Mutating a nanobody against an Algoriphagus acyl carrier protein

The starting design is a nanobody that lies across a mostly helical face of its target, the acyl carrier protein from Algoriphagus. Every structure and every effect on binding described here is predicted by computation, and none is measured.

Target sequence: MDDTVQTTKEKILETIIGILKKQKRFKDFEITGKTHLDRDLKMNAVEIAKFARGMEVSFGIQITSNTMVFLRDMESLVFYIDTQIFKKITQV

Starting nanobody: QVQLQESGGGLVQAGGSLRLSCTASGRSISDFTMGWFRQAPGKDREFVAAIDRSGSRTDNAGSVKGRFTISRDNAKNTVYLQMNSLKPEDTAVYYCAALEVRIGGGLSYTVYWGQGTQVTVSS

A model of the two together, with the target as the first chain:
Amino acid sequence: MDDTVQTTKEKILETIIGILKKQKRFKDFEITGKTHLDRDLKMNAVEIAKFARGMEVSFGIQITSNTMVFLRDMESLVFYIDTQIFKKITQV
Amino acid sequence: QVQLQESGGGLVQAGGSLRLSCTASGRSISDFTMGWFRQAPGKDREFVAAIDRSGSRTDNAGSVKGRFTISRDNAKNTVYLQMNSLKPEDTAVYYCAALEVRIGGGLSYTVYWGQGTQVTVSS
């Protein structure tokens, strides 16, 4: 059953864009996998913290305080989320 | 469902090299972030490396950074781990893994594991 053809990447990307767009400033932005959090969105510390908290809740992961993750594009965040999930699995 | 099978393990002297392969069947690996894990005797399974779906982004554990390279060939449905400058502490069973994240009715994760391939590095 795969006629709702969204890859895992696309589903994660849609989710993180949705989380970001809960903040009014970003609601009408054109955001893609190539959009950068710092360069393109110019997010401030409060906006970054809200975004990170939303992602932690949605994905059940902890986001490190390393802000370099949030200075990269949305696709890099998708990969970061995937790798955090992988690493979490081995902590049983 | 996806089935993963590792190969290429064996015995090698310290300083040597091996290339592990992981071939998938049932589904295309292009759907998955792929990873390698390892488990040494008496230790927990640990993360070694991951590669995103296109192959453009990789992440390596600090202990193998600069020595191990993960790569993928989606056309052959295969992921690789090139291991150089091997050390006795790299001795472990190496597992290939595919991560599927499902969103819909709540978030869930499925990890598909291979059976493992033994790597033994002698001094």

Residues are numbered sequentially along each chain, without an antibody numbering scheme, and belong to the nanobody unless marked as the target's. The interface centers on the target helix bearing Phe79, Asp82, Ile85 and Phe86. Thr33 of CDR1, Ala50 and Asp52 of CDR2, Ala97 and Leu99 of CDR3, and framework residues Phe37 and Phe47 line this helix. Arg53, Arg57 and Asp59 add salt bridges, while CDR3 extends toward target Ile12 and Phe59. Each design is made from, and compared with, the best so far, called the working design.

With Leu99→Met/Tyr109→Val, the modelled interface deteriorates sharply. Leu99 ordinarily rests against target Asp82, Ile85 and Phe86, and Tyr109 touches target Ile85 while hydrogen bonding to the backbone of target Phe59. Valine cannot supply that bond and methionine is more flexible than leucine, but the mutant cannot be placed reliably, so these are only possible causes.

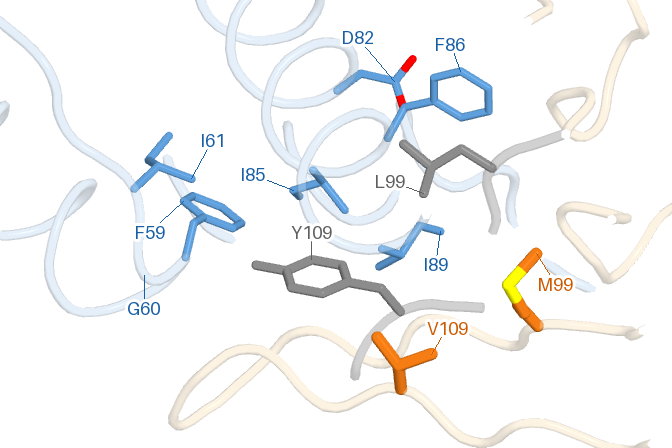
Tyr109→Val and Leu99→Met near target Phe59, Ile85 and Phe86, with old side chains gray, new ones orange and target residues blue. Dashes in these pictures mark polar contacts in a single prediction; some don't hold up in repeat predictions, and the text doesn't count them.

Asp31→Asn/Thr33→Tyr is computed to be strongly unfavorable. Position 31 stays at the margin. Tyr33 keeps threonine's hydrogen bond to target Asp82 but trades target Phe79 for Ile85. The nanobody shifts, perhaps to accommodate the ring, and despite new hydrogen bonds elsewhere, Phe37 leaves target Phe86 and Ala50 leaves target Phe79.

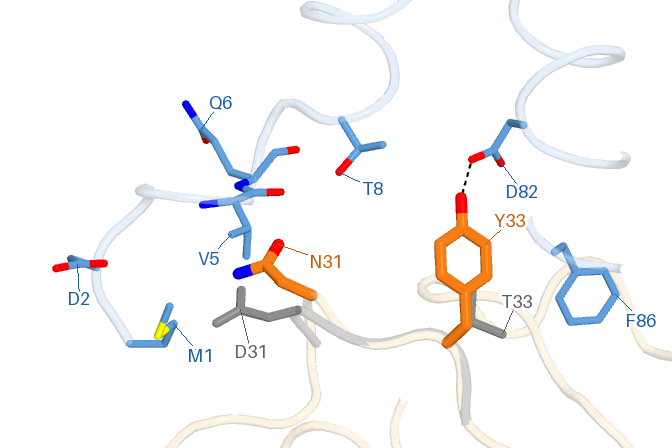
Thr33→Tyr and Asp31→Asn near target Val5, Thr8, Asp82 and Phe86, with the old binder laid onto the new pose.

Asp52→Gly/Tyr109→Leu is expected to reduce affinity. Glycine gives up most of the contact with target Phe79. Leucine still meets target Ile85 but has no hydroxyl for the backbone of target Phe59. Arg57 also loses its hydrogen bond to target Ser76, and a new one from Ser56 to target Glu75 apparently does not compensate.

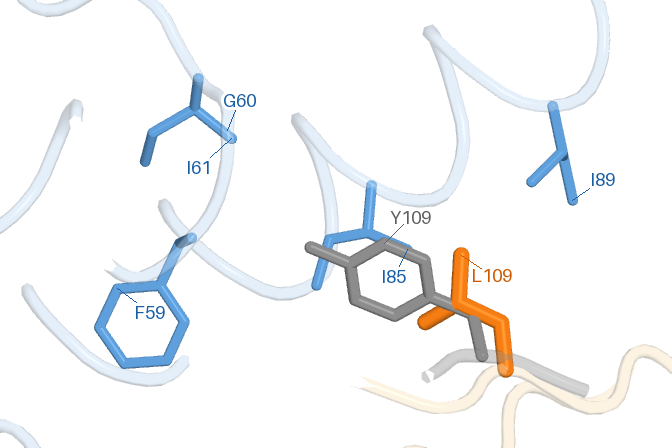
Tyr109→Leu beside target Phe59, Ile85 and Ile89.

The modelled interaction gets much weaker with Thr58→Trp/Asp59→Thr/Val111→Leu. Neutral Thr59 stays against target Phe79 but loses target Thr83 and the salt bridge to target Lys87, a plausible cost. Trp58 hardly reaches the target, like the threonine before it. Leu111 adds contact with target Phe86, while Tyr109 loses its backbone hydrogen bond.

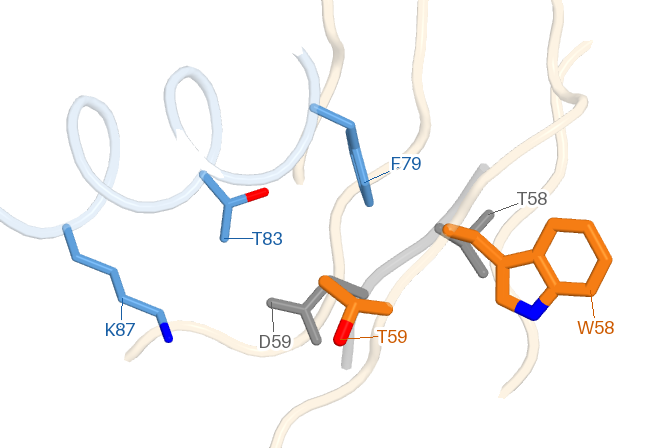
Asp59→Thr and Thr58→Trp with target Phe79, Thr83 and Lys87.

Arg57→Ser/Leu99→Ser is predicted to destabilize the complex severely, and no dependable binding arrangement emerges. Arg57 normally forms salt bridges with target Asp73 and Glu75 and lies along target Phe79. Serine is probably too short and polar to replace either that reach or the nonpolar cover Leu99 gives the central helix.

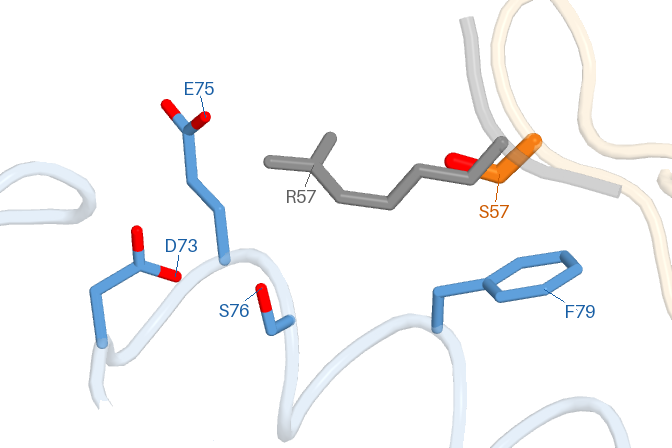
Arg57→Ser facing target Asp73, Glu75, Ser76 and Phe79.

Arg53→Ser/Ile103→Trp/Tyr109→Leu is computed to be unfavorable. The nanobody adopts a different pose, in which Trp103 keeps target Lys11 and Ile12, reaches target Phe59 and Ile85, and hydrogen bonds to target Thr15. Ser53 bonds to target Thr8, and Leu109 moves to target Ile89. These gains may not repay the loss of Arg53's salt bridge to target Asp82 and Tyr109's backbone bond.

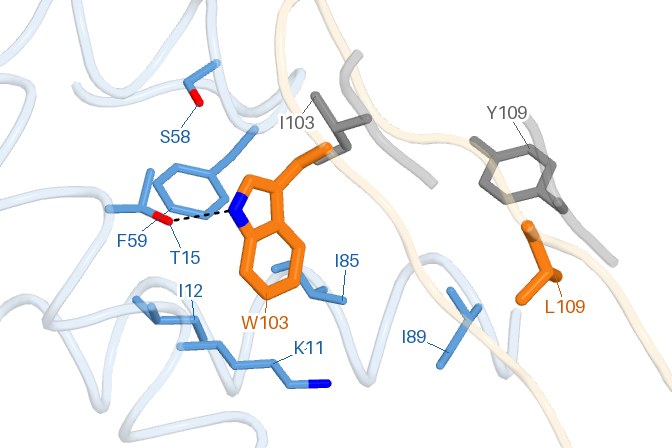
Ile103→Trp and Tyr109→Leu among target Ile12, Thr15, Phe59 and Ile89, with the old binder laid onto the new pose.

Under Arg53→Lys/Asp59→Glu/Leu107→Glu, the modelled interface deteriorates greatly. The first two mutations keep their charges but alter the geometry available for salt bridges to target Asp82 and Lys87. The third puts a carboxylate where leucine met the ring of target Phe59. That looks like the harshest change, although without a trustworthy structure it cannot be singled out.

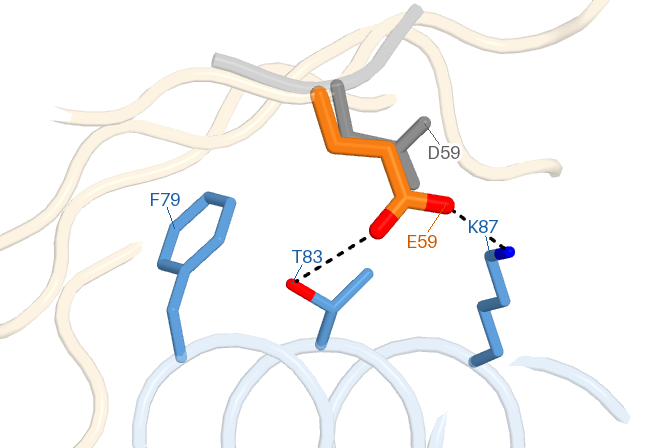
Asp59→Glu next to target Phe79, Thr83 and Lys87.

Thr33→Lys/Ile51→Glu/Ile103→Tyr is expected to reduce affinity substantially, and the nanobody's placement becomes uncertain. Compact Thr33 fits among target Phe79, Asp82 and Phe86, where lysine may be too long despite its complementary charge. Ile51 only grazes the target, so glutamate might instead disturb the nanobody's own fold. Tyr103 adds bulk where isoleucine met target Lys11 and Ile12.

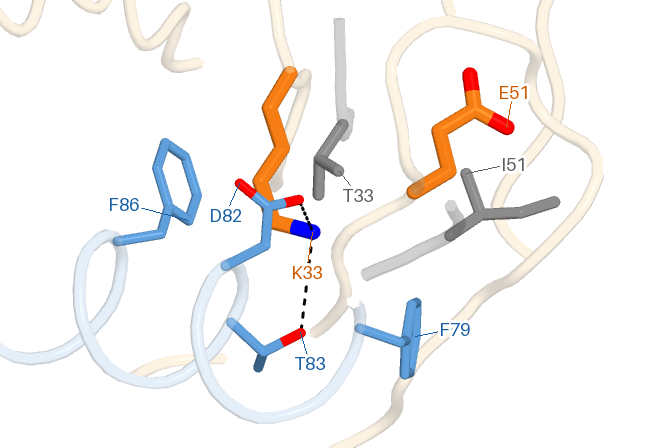
Thr33→Lys and Ile51→Glu near target Phe79, Asp82 and Phe86.

For Ile51→Gly/Arg53→Ala/Val101→Tyr, the modelled interaction gets far weaker. Tyr101 keeps valine's contacts with target Thr8 and Ile12, adds target Lys11 and Ile85, and hydrogen bonds to target Asp82. However, Ala53 has no salt bridge to that aspartate, Thr33 loses target Phe79, and Ile103 loses target Ile12. Gly51 remains marginal and may loosen CDR2. Wider contact by one residue need not improve the whole.

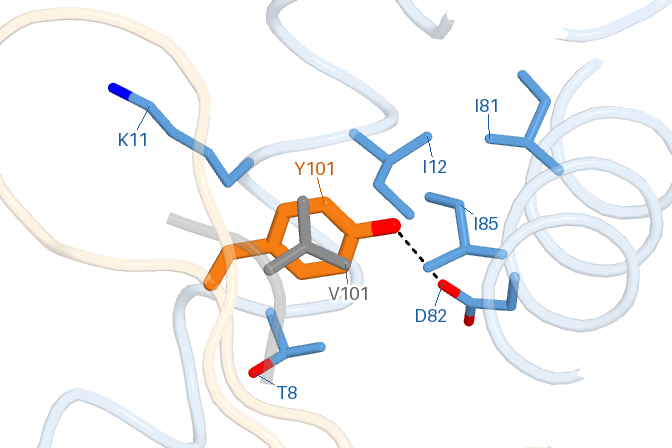
Val101→Tyr among target Thr8, Lys11, Ile12, Asp82 and Ile85.

Asp52→Phe/Asp59→Asn/Leu99→Pro is predicted to be highly destabilizing, leaving no reliable model of the complex. Phenylalanine enlarges a residue already against target Phe79, and asparagine removes the charge paired with target Lys87. Proline constrains the CDR3 backbone and probably cannot cover target Ile85 and Phe86 as leucine does.

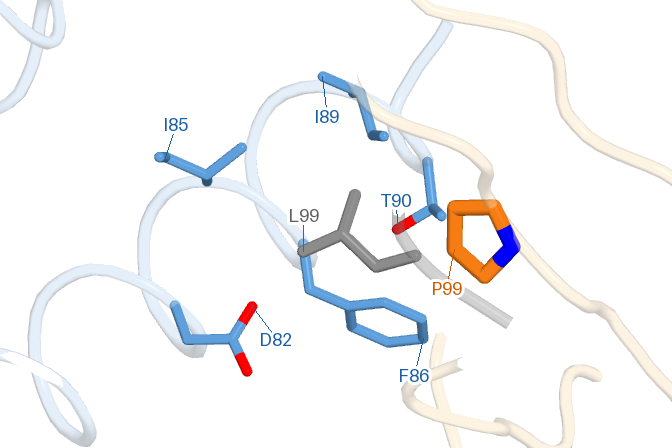
Leu99→Pro opposite target Asp82, Ile85 and Phe86.

Asp52→Ile/Tyr109→Ile is computed to be very unfavorable. The new contacts are unresolved, but isoleucine cannot reproduce tyrosine's hydrogen bond to the backbone of target Phe59. A hydrophobic residue at 52 might seem suited to target Phe79, yet it does not rescue this pair.

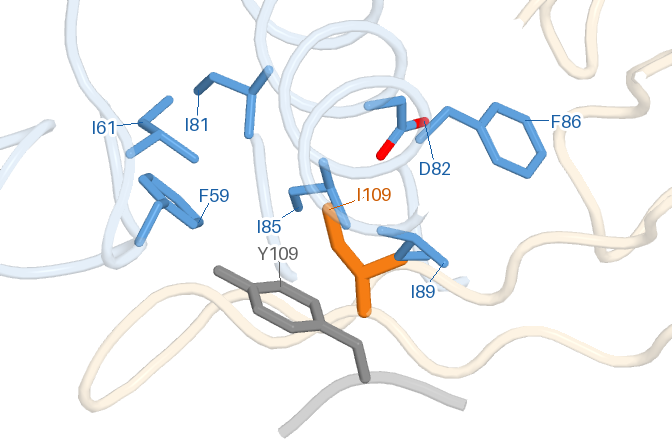
Tyr109→Ile near target Phe59 and Ile85, with the variant laid onto the earlier design's pose.

The modelled interface deteriorates markedly with Ala50→Gly/Ile51→His, and the nanobody finds no convincing position. Glycine removes the methyl group that touches target Phe79 and Phe86. Position 51 has little direct contact to lose, so any effect of histidine may come through the shape of CDR2.

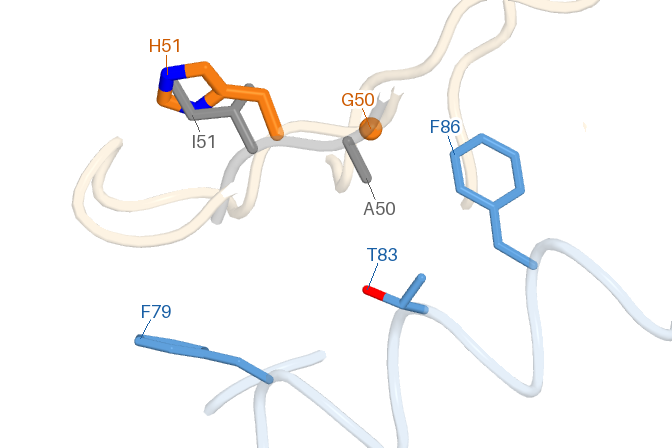
Ala50→Gly and Ile51→His beside target Phe79, Thr83 and Phe86.

A large drop in affinity is expected from Arg53→Ser/Tyr109→Glu. Serine cannot maintain the salt bridge to target Asp82, and glutamate brings a charge to where tyrosine lay against target Ile85. Both changes plausibly hurt, though the resulting complex is too uncertain to inspect.

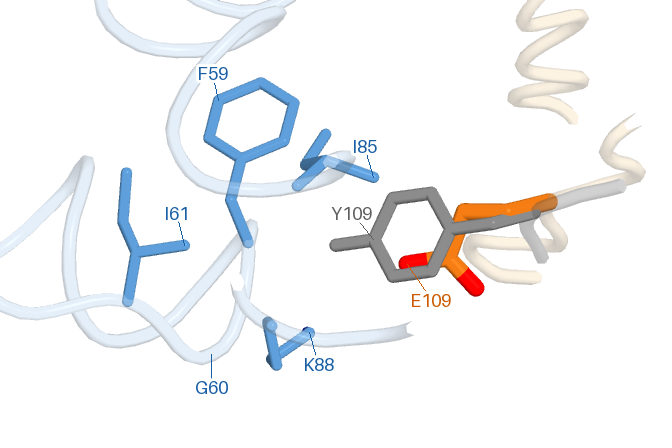
Tyr109→Glu near target Phe59, Ile85 and Lys88.

With Met34→Phe/Arg57→Ile/Leu107→Ile, the modelled interface improves, and this becomes the working design. Phe34, like methionine, only brushes target Phe86. Ile57 keeps target Phe79 and gives up arginine's salt bridges, but also escapes the like charges of target Lys34 and Arg72. Ile107 stays against target Phe59. Elsewhere, Asp31 gains hydrogen bonds to the side chain and backbone of target Thr8, while Ala50 loses target Phe86 and Arg53 loses target Lys9. This design alone cannot show which mutation helps.

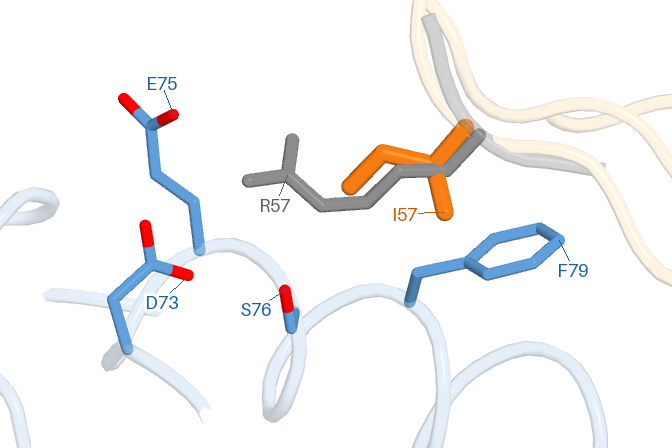
Arg57→Ile with target Asp73, Glu75, Ser76 and Phe79.

Phe34→Met/Ile57→Arg is predicted to stabilize the complex further. Arg57 recovers its salt bridges to target Asp73 and Glu75 and its hydrogen bond to target Ser76, which may outweigh its renewed closeness to target Lys34. Met34 remains marginal, Ala50 regains target Phe86, and Ile107 now also touches target Ser58. Both reversions are kept, so the new working design differs from the start only at 107.

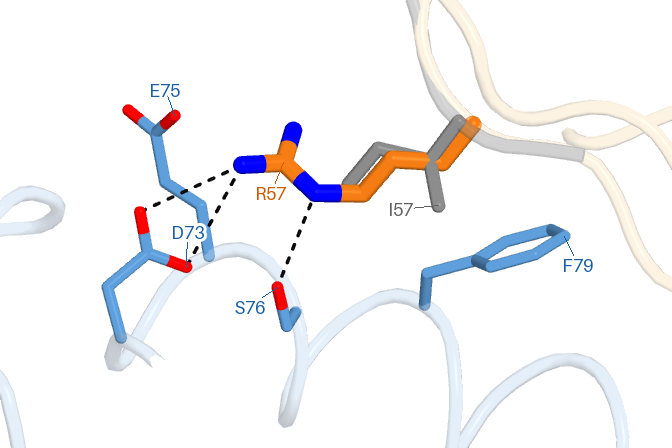
Ile57→Arg facing target Asp73, Glu75, Ser76 and Phe79.

Gly35→Ala/Arg57→Phe/Asp59→Glu leaves the modelled interaction essentially unchanged. Phe57 covers target Glu75, Ser76 and Phe79 without arginine's polar bonds. Ala35 reaches target Phe86, and Glu59 keeps the salt bridge to target Lys87 while hydrogen bonding to target Thr83. Ala50 loses target Phe86 and Ile107 loses target Ser58. Gains and losses seem to cancel, and the mutations are not carried forward.

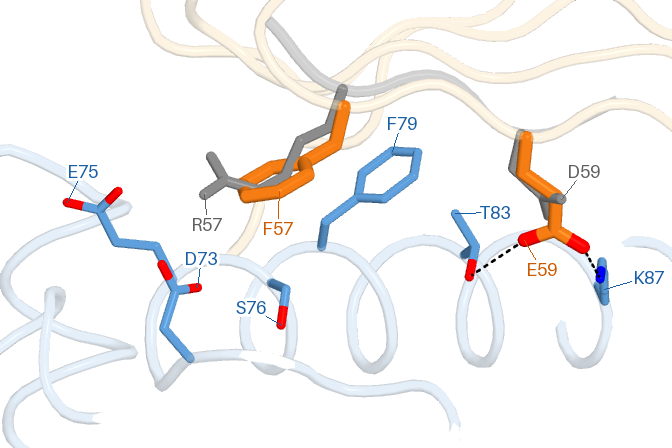
Arg57→Phe and Asp59→Glu along target Glu75, Phe79, Thr83 and Lys87.

Thr33→Glu/Ala50→Thr/Asp52→Glu is computed to be highly unfavorable, with no well-defined binding mode. All three mutations enlarge side chains that adjoin target Phe79, so crowding is a reasonable guess. Glu33 would also put a negative charge beside target Asp82, threonine's hydrogen bond partner.

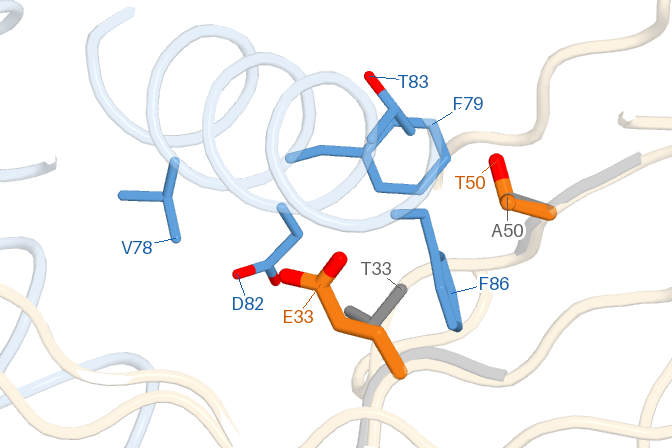
Thr33→Glu and Ala50→Thr near target Phe79, Asp82 and Phe86, with the variant laid onto the earlier design's pose.

The modelled interaction gets much weaker with Ile51→Phe/Leu99→Trp. No secure placement is found, so only the old contacts offer clues. Tryptophan may overfill leucine's space against target Asp82, Ile85 and Phe86, while Phe51 adds bulk at a position scarcely involved with the target.

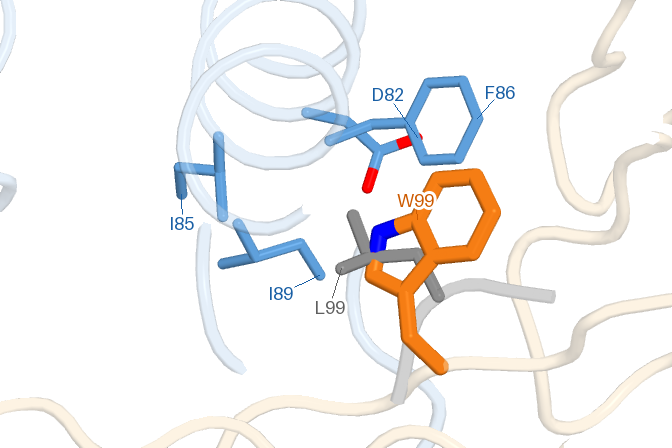
Leu99→Trp against target Asp82, Ile85, Phe86 and Ile89.

Arg57→Gly/Ile103→Gln/Tyr109→Arg is expected to reduce affinity greatly, and the model settles on no credible orientation. Glycine removes the whole side chain that spans target Glu75 and Phe79. Glutamine and arginine bring polar groups to positions that met target Ile12 and Ile85, respectively, probably a poor match for those nonpolar surfaces.

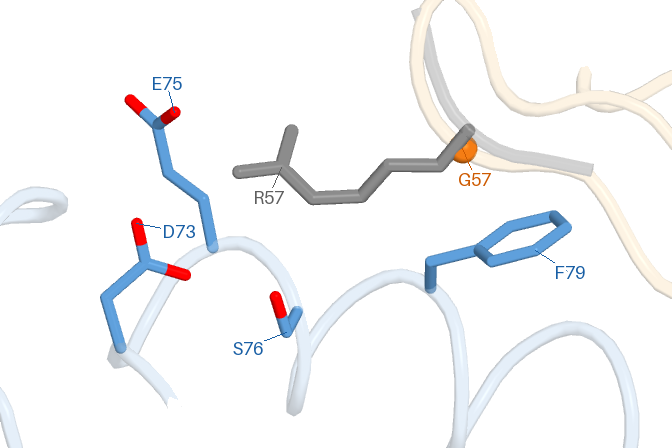
Arg57→Gly near target Asp73, Glu75 and Phe79, with the variant laid onto the earlier design's pose.

The best design overall carries the single mutation Leu107→Ile and is computed to be far more favorable than the start. Ile107 touches target Ser58 as well as Phe59. Farther away, Asp31 bonds to target Thr8, Val111 reaches target Phe86, and Trp113 meets target Thr90. Isoleucine branches closer to the backbone and may subtly reseat CDR3, but the local contacts do not fully explain so large a predicted gain.

Final nanobody: QVQLQESGGGLVQAGGSLRLSCTASGRSISDFTMGWFRQAPGKDREFVAAIDRSGSRTDNAGSVKGRFTISRDNAKNTVYLQMNSLKPEDTAVYYCAALEVRIGGGISYTVYWGQGTQVTVSS

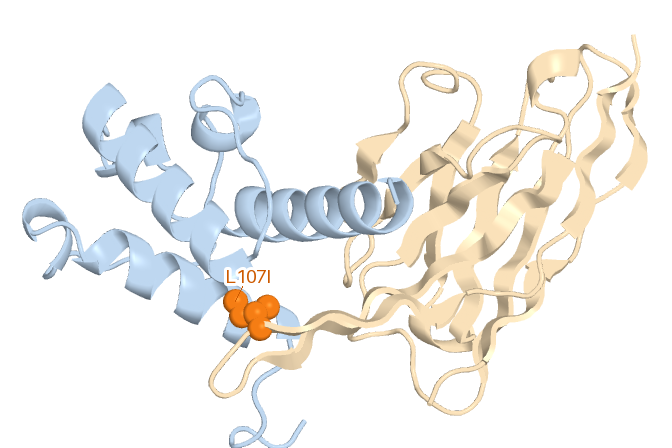
The whole final complex, with the target pale blue, the nanobody pale orange and Ile107, from Leu107→Ile, as orange spheres.

For this target, the predictions favor closely fitting cover over its Phe79, Ile85 and Phe86. That comes from small residues at 33, 50, 52 and 97, leucine at 99 and framework Phe37, with Thr33 also hydrogen bonding to target Asp82. Along CDR3, they favor aliphatic residues at 101 and 103 against target Ile12, tyrosine at 109 for the backbone of target Phe59, and isoleucine at 107. Only the preference at 107 is isolated, and the rest are inferred from contacts and combined mutations.

Around this core, the predictions favor complementary charges: Arg53 for target Asp82, an acid at 59 for target Lys87, and Arg57 for target Asp73 and Glu75. Position 57 also appears to tolerate isoleucine or phenylalanine, which preserve contact with target Phe79. The predictions disfavor combinations that enlarge Thr33, replace Ile51, Leu99 or Tyr109, remove the charge at 53 or 59, or put a charge at 107.